# Side-chain replacements in a minibinder against integration host factor subunit beta

The binder covers a largely hydrophobic surface, formed by helices and neighbouring strands and bordered by loops and charged side chains. This surface belongs to integration host factor subunit beta from Fibrobacterota.

Target sequence: MAVNTGNITKKEIVEEIASRTGLTQVDTKVIIECFLDSVARALADGNNIEIRGFGRFKVRHRKARTARNPRTGEPVSVEAGVKPIFEASRELKKFLNELAVQQGVILEPIEEDG

Starting minibinder, 78 residues: SEIEEMFDSIESKSDYIELLRALIRLAERKGNERAASILRRLLKAVKNADEDDPELYIYVYIIAFTLYKIIEEQEDNQ

All structures and changes in binding described here are computed, and none is measured in the laboratory.

At the start, binder helix 4 lies across the target's I31, C34, F35, I49 and I51, while helix 3 covers the target's T21, L23 and D27. Each design is made from the current lead, the best design so far, and compared with it.

## Y16F

Following Y16F, the binder is predicted to bind about as strongly as before. Neither ring makes steady contact with the target from this position in helix 2, so the hydroxyl appears to contribute little. The starting design remains the lead.

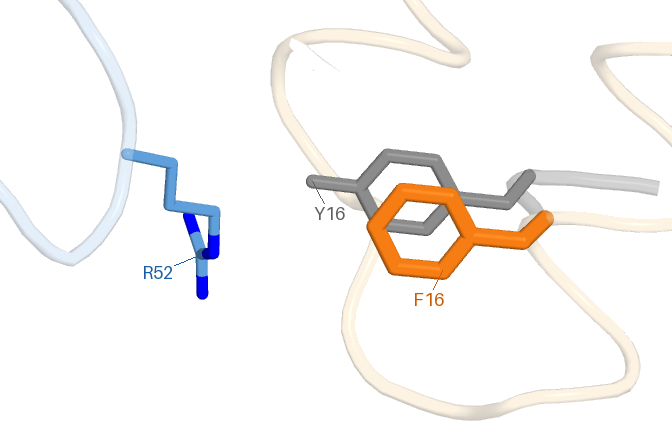
Y16F is shown with target R52, with the old side chain in gray, the new one in orange and the target residue in blue. The close-ups each come from a single predicted structure, whose polar contacts are dashed; the text follows the consensus of the predictions, so the two can differ.

## E73I

E73I probably makes no real difference to predicted affinity. The glutamate in helix 4 only grazes the target's R41, and isoleucine finds no lasting partner, so little is lost or gained. The replacement is not kept.

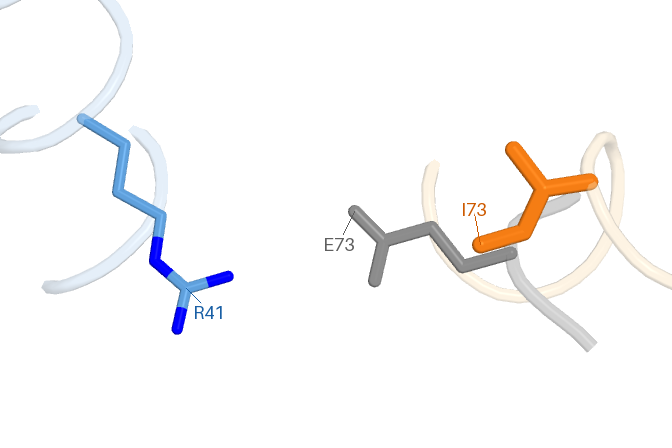
E73I is shown with target R41.

## I10P and F65I

Against the current lead, I10P with F65I likely ties on modelled binding. In a binder loop, I10 forms a backbone hydrogen bond to target R52, which proline only brushes. In helix 4, F65 rests on target F35 and I49, whereas the smaller isoleucine holds no steady contact. The contacts do not explain why these losses are tolerated, and the lead is unchanged.

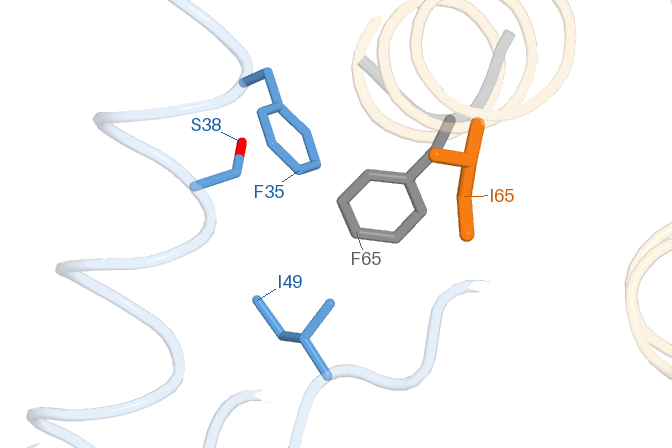
F65I is shown with target F35, S38 and I49.

## D53Y

The predicted effect of D53Y on binding is a large reduction. The aspartate, in the loop before helix 4, forms a salt bridge with target R20, which tyrosine scarcely reaches. A close approach of like charges, binder E55 and target E16, also disappears, but any relief seems too small to offset the lost charge pair. D53 stays.

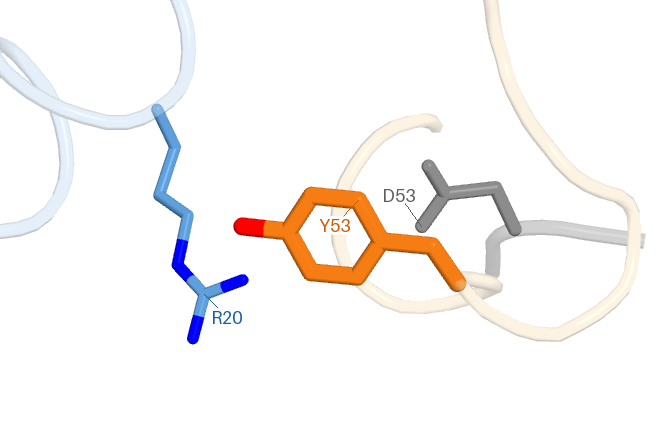
D53Y is shown with target R20.

## R41W and L42K

For R41W with L42K, the computed verdict is a large loss. In helix 3 of the lead, R41 hydrogen-bonds to the backbone of target G22 and lies against target L23, while L42 covers target T21 and L23. The variant cannot be placed reliably on the target, so its contacts are unknown. Burying a lysine charge could be costly, as could fitting in a tryptophan, but this design cannot separate the two. Both are discarded.

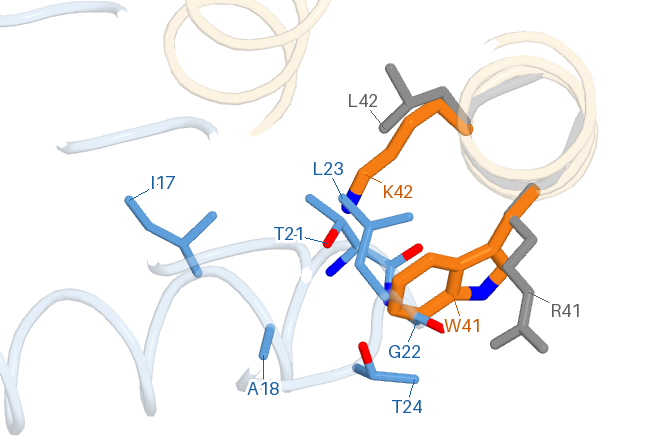
R41W and L42K, laid onto the earlier design's pose, are shown with target I17, A18, T21, G22, L23 and T24.

## D8R and E11K

With D8R and E11K, engagement with the target is predicted to strengthen. In helix 1, D8 has no steady contact, whereas R8 forms a backbone hydrogen bond to target R52. Loop position 11 only skims R52 as either glutamate or lysine. The new bond or the more positive overall charge may help, though neither replacement can be credited alone. Both pass into the new lead.

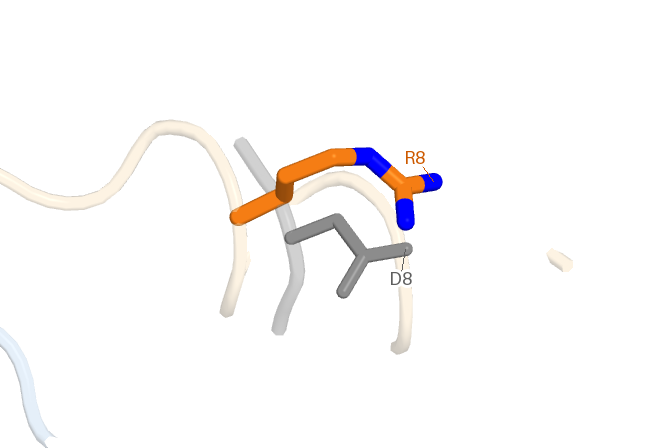
D8R is shown with no target residue close enough to be drawn.

## Y59L

Following Y59L, the binder is expected to bind far more weakly. The tyrosine in helix 4 spans target E16, I17 and R20. Leucine keeps only the latter two, and binder L56 also loses its contact with R20. The broad ring probably fills this site in a way that a shorter, branched side chain cannot. Y59 is retained.

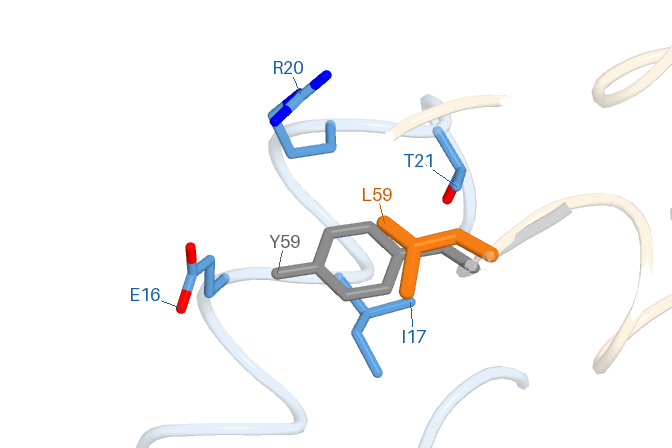
Y59L is shown with target E16, I17, R20 and T21.

## R34W and Y59R

R34W with Y59R probably brings a large loss in predicted affinity. At position 34 in helix 3, tryptophan trades a salt bridge with target D27 for a hydrogen bond and adds packing against target V30 and I31. At position 59, arginine keeps only I17 of the tyrosine's three packing partners and puts a positive charge near target R20. Repulsion and lost packing are plausible causes, although the two replacements are not separated here. Neither is kept.

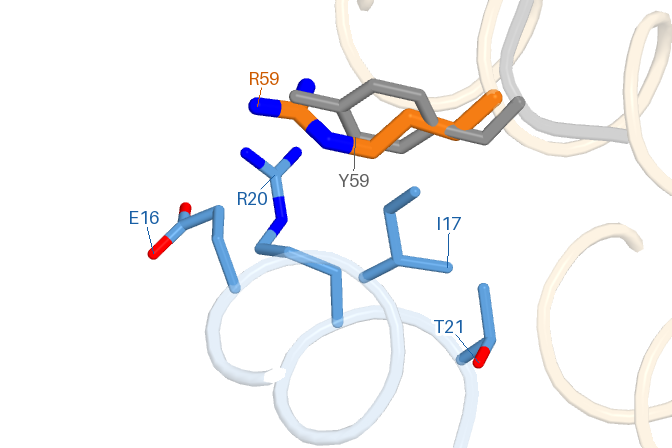
Y59R is shown with target E16, I17, R20 and T21.

## Y59E

Against the current lead, Y59E likely loses on modelled binding. Glutamate gives up target E16, still lies against I17 and R20, and forms a salt bridge with R20. However, binder D53 loses its own bridge to that arginine, and binder K11 comes near the like charge of target R52. Binder E55 gains packing on R20 and no longer crowds E16, without rescuing the design. The new charge pair seems merely to displace an existing one at the price of the ring, so Y59 stays.

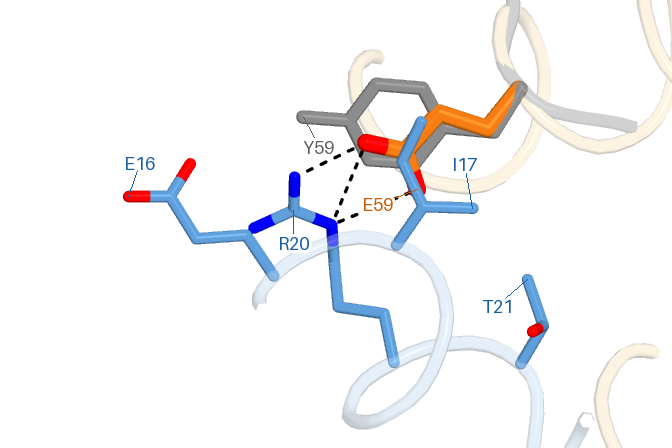
Y59E is shown with target E16, I17, R20 and T21.

## A45D and I62V

The computed effect of A45D with I62V is a large reduction in binding. In the lead, A45 in helix 3 sits against target T21, and I62 in helix 4 against target F35 and I51. No dependable binding arrangement emerges for the variant. A charge at a close contact or a smaller side chain in the hydrophobic centre could each be responsible, and both are set aside.

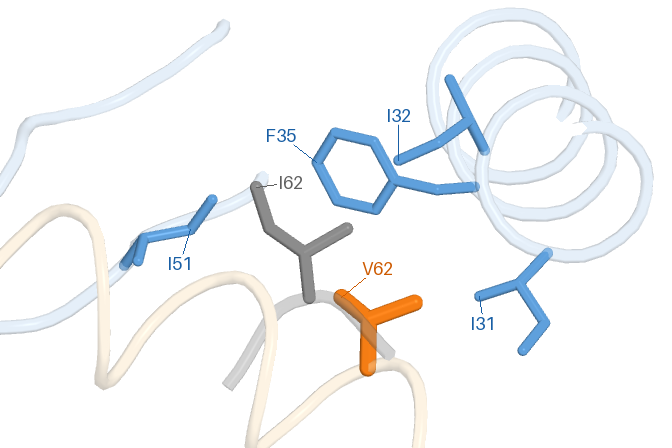
I62V is shown with target I31, I32, F35 and I51.

## L42W

For L42W, the predicted verdict is a large loss. Leucine in helix 3 meets target T21 in the current lead, while the tryptophan variant has no trustworthy placement. The indole may be too large for the space between the helix and the target. L42 is retained.

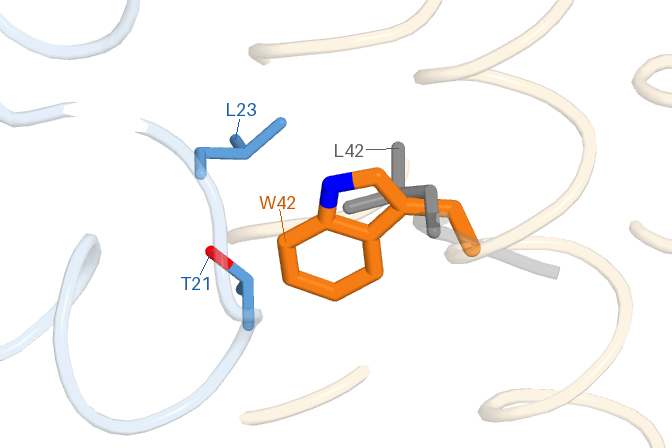
L42W is shown with target T21 and L23.

## I38L

The I38L variant's modelled engagement likely remains steady. Isoleucine in helix 3 contacts target L23, D27 and I31, and leucine keeps the first two. Binder K11 also comes close to the like charge of target R52. An aliphatic side chain of the same size appears adequate, but it offers no advantage and is not adopted.

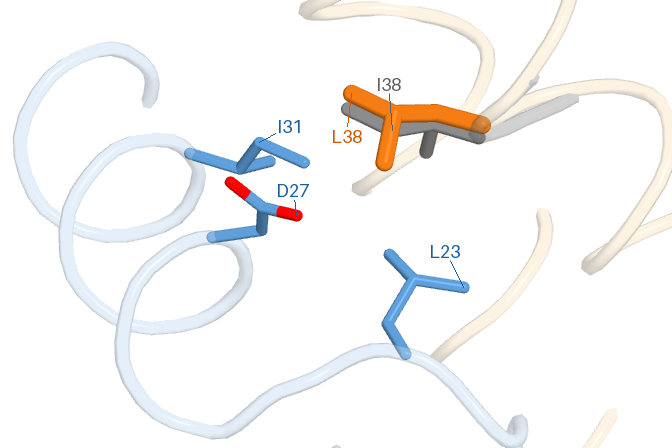
I38L is shown with target L23, D27 and I31.

## I38F

I38F probably lowers predicted affinity. Phenylalanine touches the same target residues as isoleucine, L23, D27 and I31, so the contacts alone do not explain the result. Given that leucine is tolerated, the rigid ring may be too bulky or poorly shaped for the site. I38 stays.

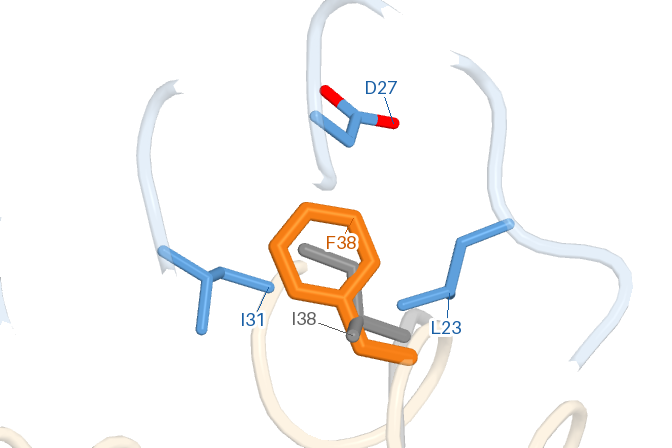
I38F is shown with target L23, D27 and I31.

## P54Y

Against the current lead, P54Y likely wins on computed binding. Proline at the start of helix 4 has no steady target contact. Tyrosine hydrogen-bonds to the backbone of target G53 and lies against G53, L92 and F95. It appears to extend the interface onto an adjoining hydrophobic patch, which suits a ring with a polar tip. Y54 joins R8 and K11 in the new lead.

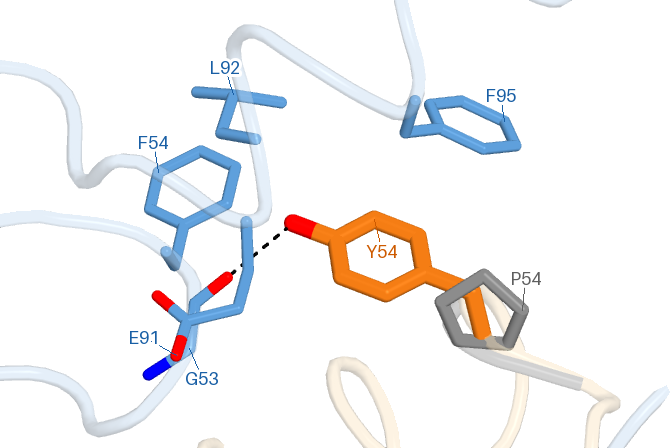
P54Y is shown with target G53, F54, E91, L92 and F95.

## R41E and A45I

The predicted effect of R41E with A45I is neutral. In helix 3, glutamate loses the arginine's hydrogen bond to the backbone of target G22 and only grazes target L23, while isoleucine preserves the alanine's contact with target T21. Elsewhere, binder R8 loses its bond to target R52, and binder I62 its contact with target I51. The larger side chain at 45 might compensate, but the contacts do not establish this. The lead is unchanged.

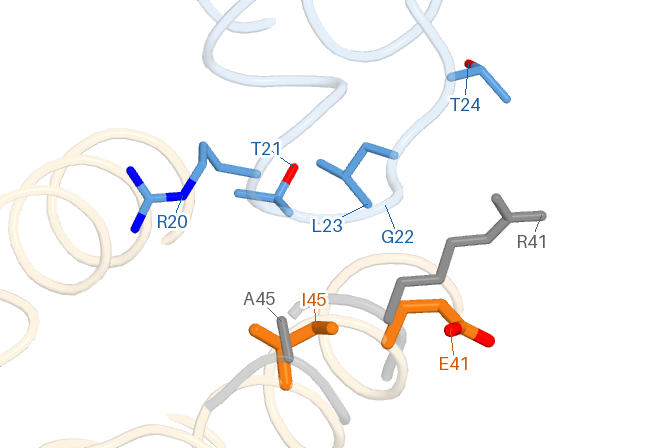
R41E and A45I are shown with target R20, T21, G22, L23 and T24.

## R34F

For R34F, the computed verdict is a tie. This helix 3 position gives up its salt bridge with target D27 and instead rests a ring against D27 and I31, so packing apparently substitutes for the charge pair. That tolerance hints that Y59R drives the loss seen with R34W, although phenylalanine is an imperfect stand-in for tryptophan. R34 is retained.

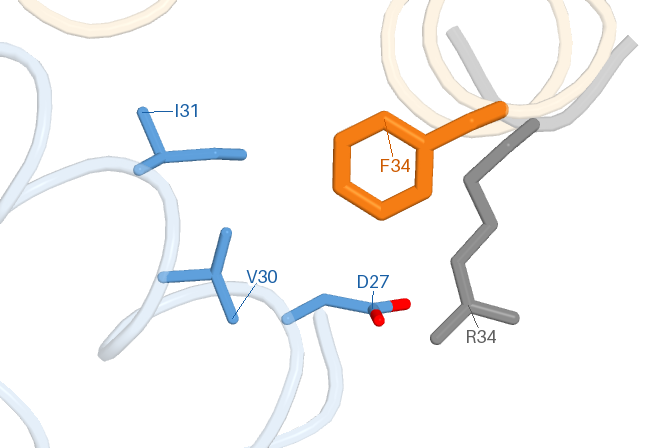
R34F is shown with target D27, V30 and I31.

## R8E

The R8E variant's engagement is expected to remain steady. Glutamate in helix 1 makes the same backbone hydrogen bond to target R52 as arginine. Because reversing the charge has little effect, the earlier gain is unlikely to depend on a positive side chain here. The lead keeps R8.

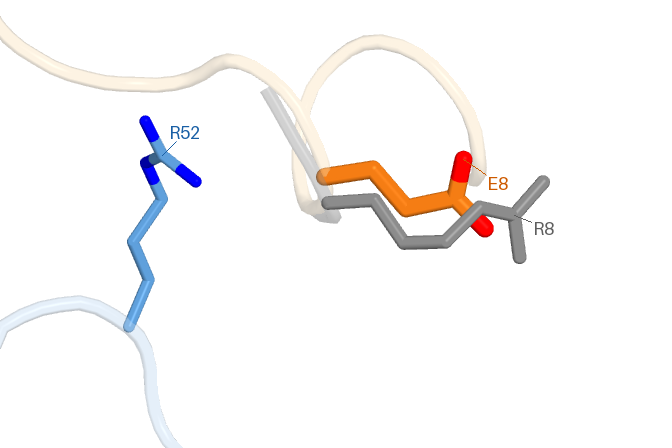
R8E is shown with target R52.

## R34D and I62N

Following R34D and I62N, the binder is predicted to bind far more weakly. In the lead, R34 pairs with target D27 and I62 lies against target F35 and I51, but the variant cannot be positioned with confidence. Aspartate would face a like charge, and asparagine would bring a polar amide into a hydrophobic site. Either or both could account for the loss, and neither is kept.

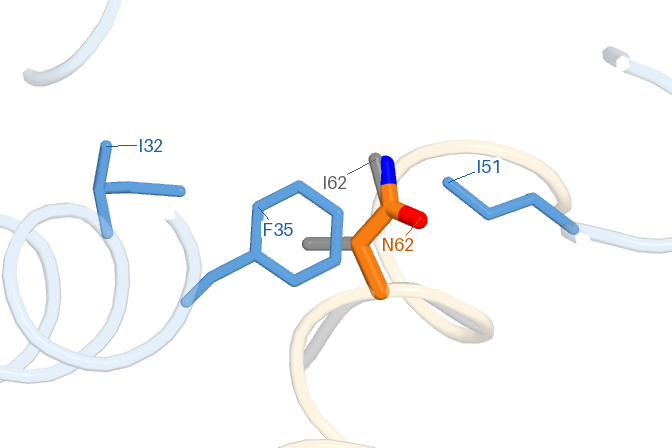
I62N, laid onto the earlier design's pose, is shown with target I32, F35 and I51.

## The final design: D8R, E11K and P54Y

The best design overall carries D8R, E11K and P54Y. Its predicted binding is far better than that of the start, and its interface is modelled with confidence.

Final sequence: SEIEEMFRSIKSKSDYIELLRALIRLAERKGNERAASILRRLLKAVKNADEDDYELYIYVYIIAFTLYKIIEEQEDNQ

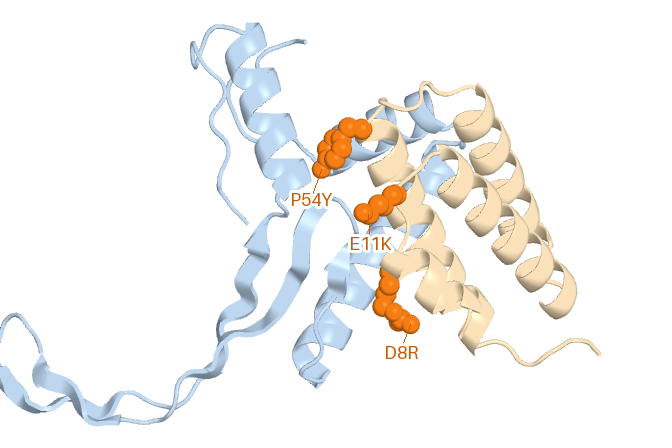
The final complex is shown with the target in pale blue, the binder in pale orange and the side chains that differ from the start as orange spheres.

The predictions favor a hydrophobic face on binder helix 4, where I58, Y61, I62, I63, F65, T66, L67 and I70 cover the target's helix and strand surface, though most of these positions are untested. Two tyrosines have direct support: Y59 across target E16, I17 and R20, and Y54 against target G53, L92 and F95. Beside them, acidic D53 and E55 pair with target R20.

On helix 3, the predictions favor medium-sized aliphatic side chains, isoleucine or leucine at 38 and leucine at 42. Other binder positions are more permissive: 34 accepts arginine or phenylalanine, 8 accepts either charge, and 41 and 45 tolerate glutamate and isoleucine together.

The changes to avoid are large rings at 38 or 42, tyrosine in place of the acid at 53, and aliphatic or charged substitutes for Y59. Isoleucine is also the safer choice at 62, since both designs that alter it lose heavily in predicted binding, although each carries a second replacement.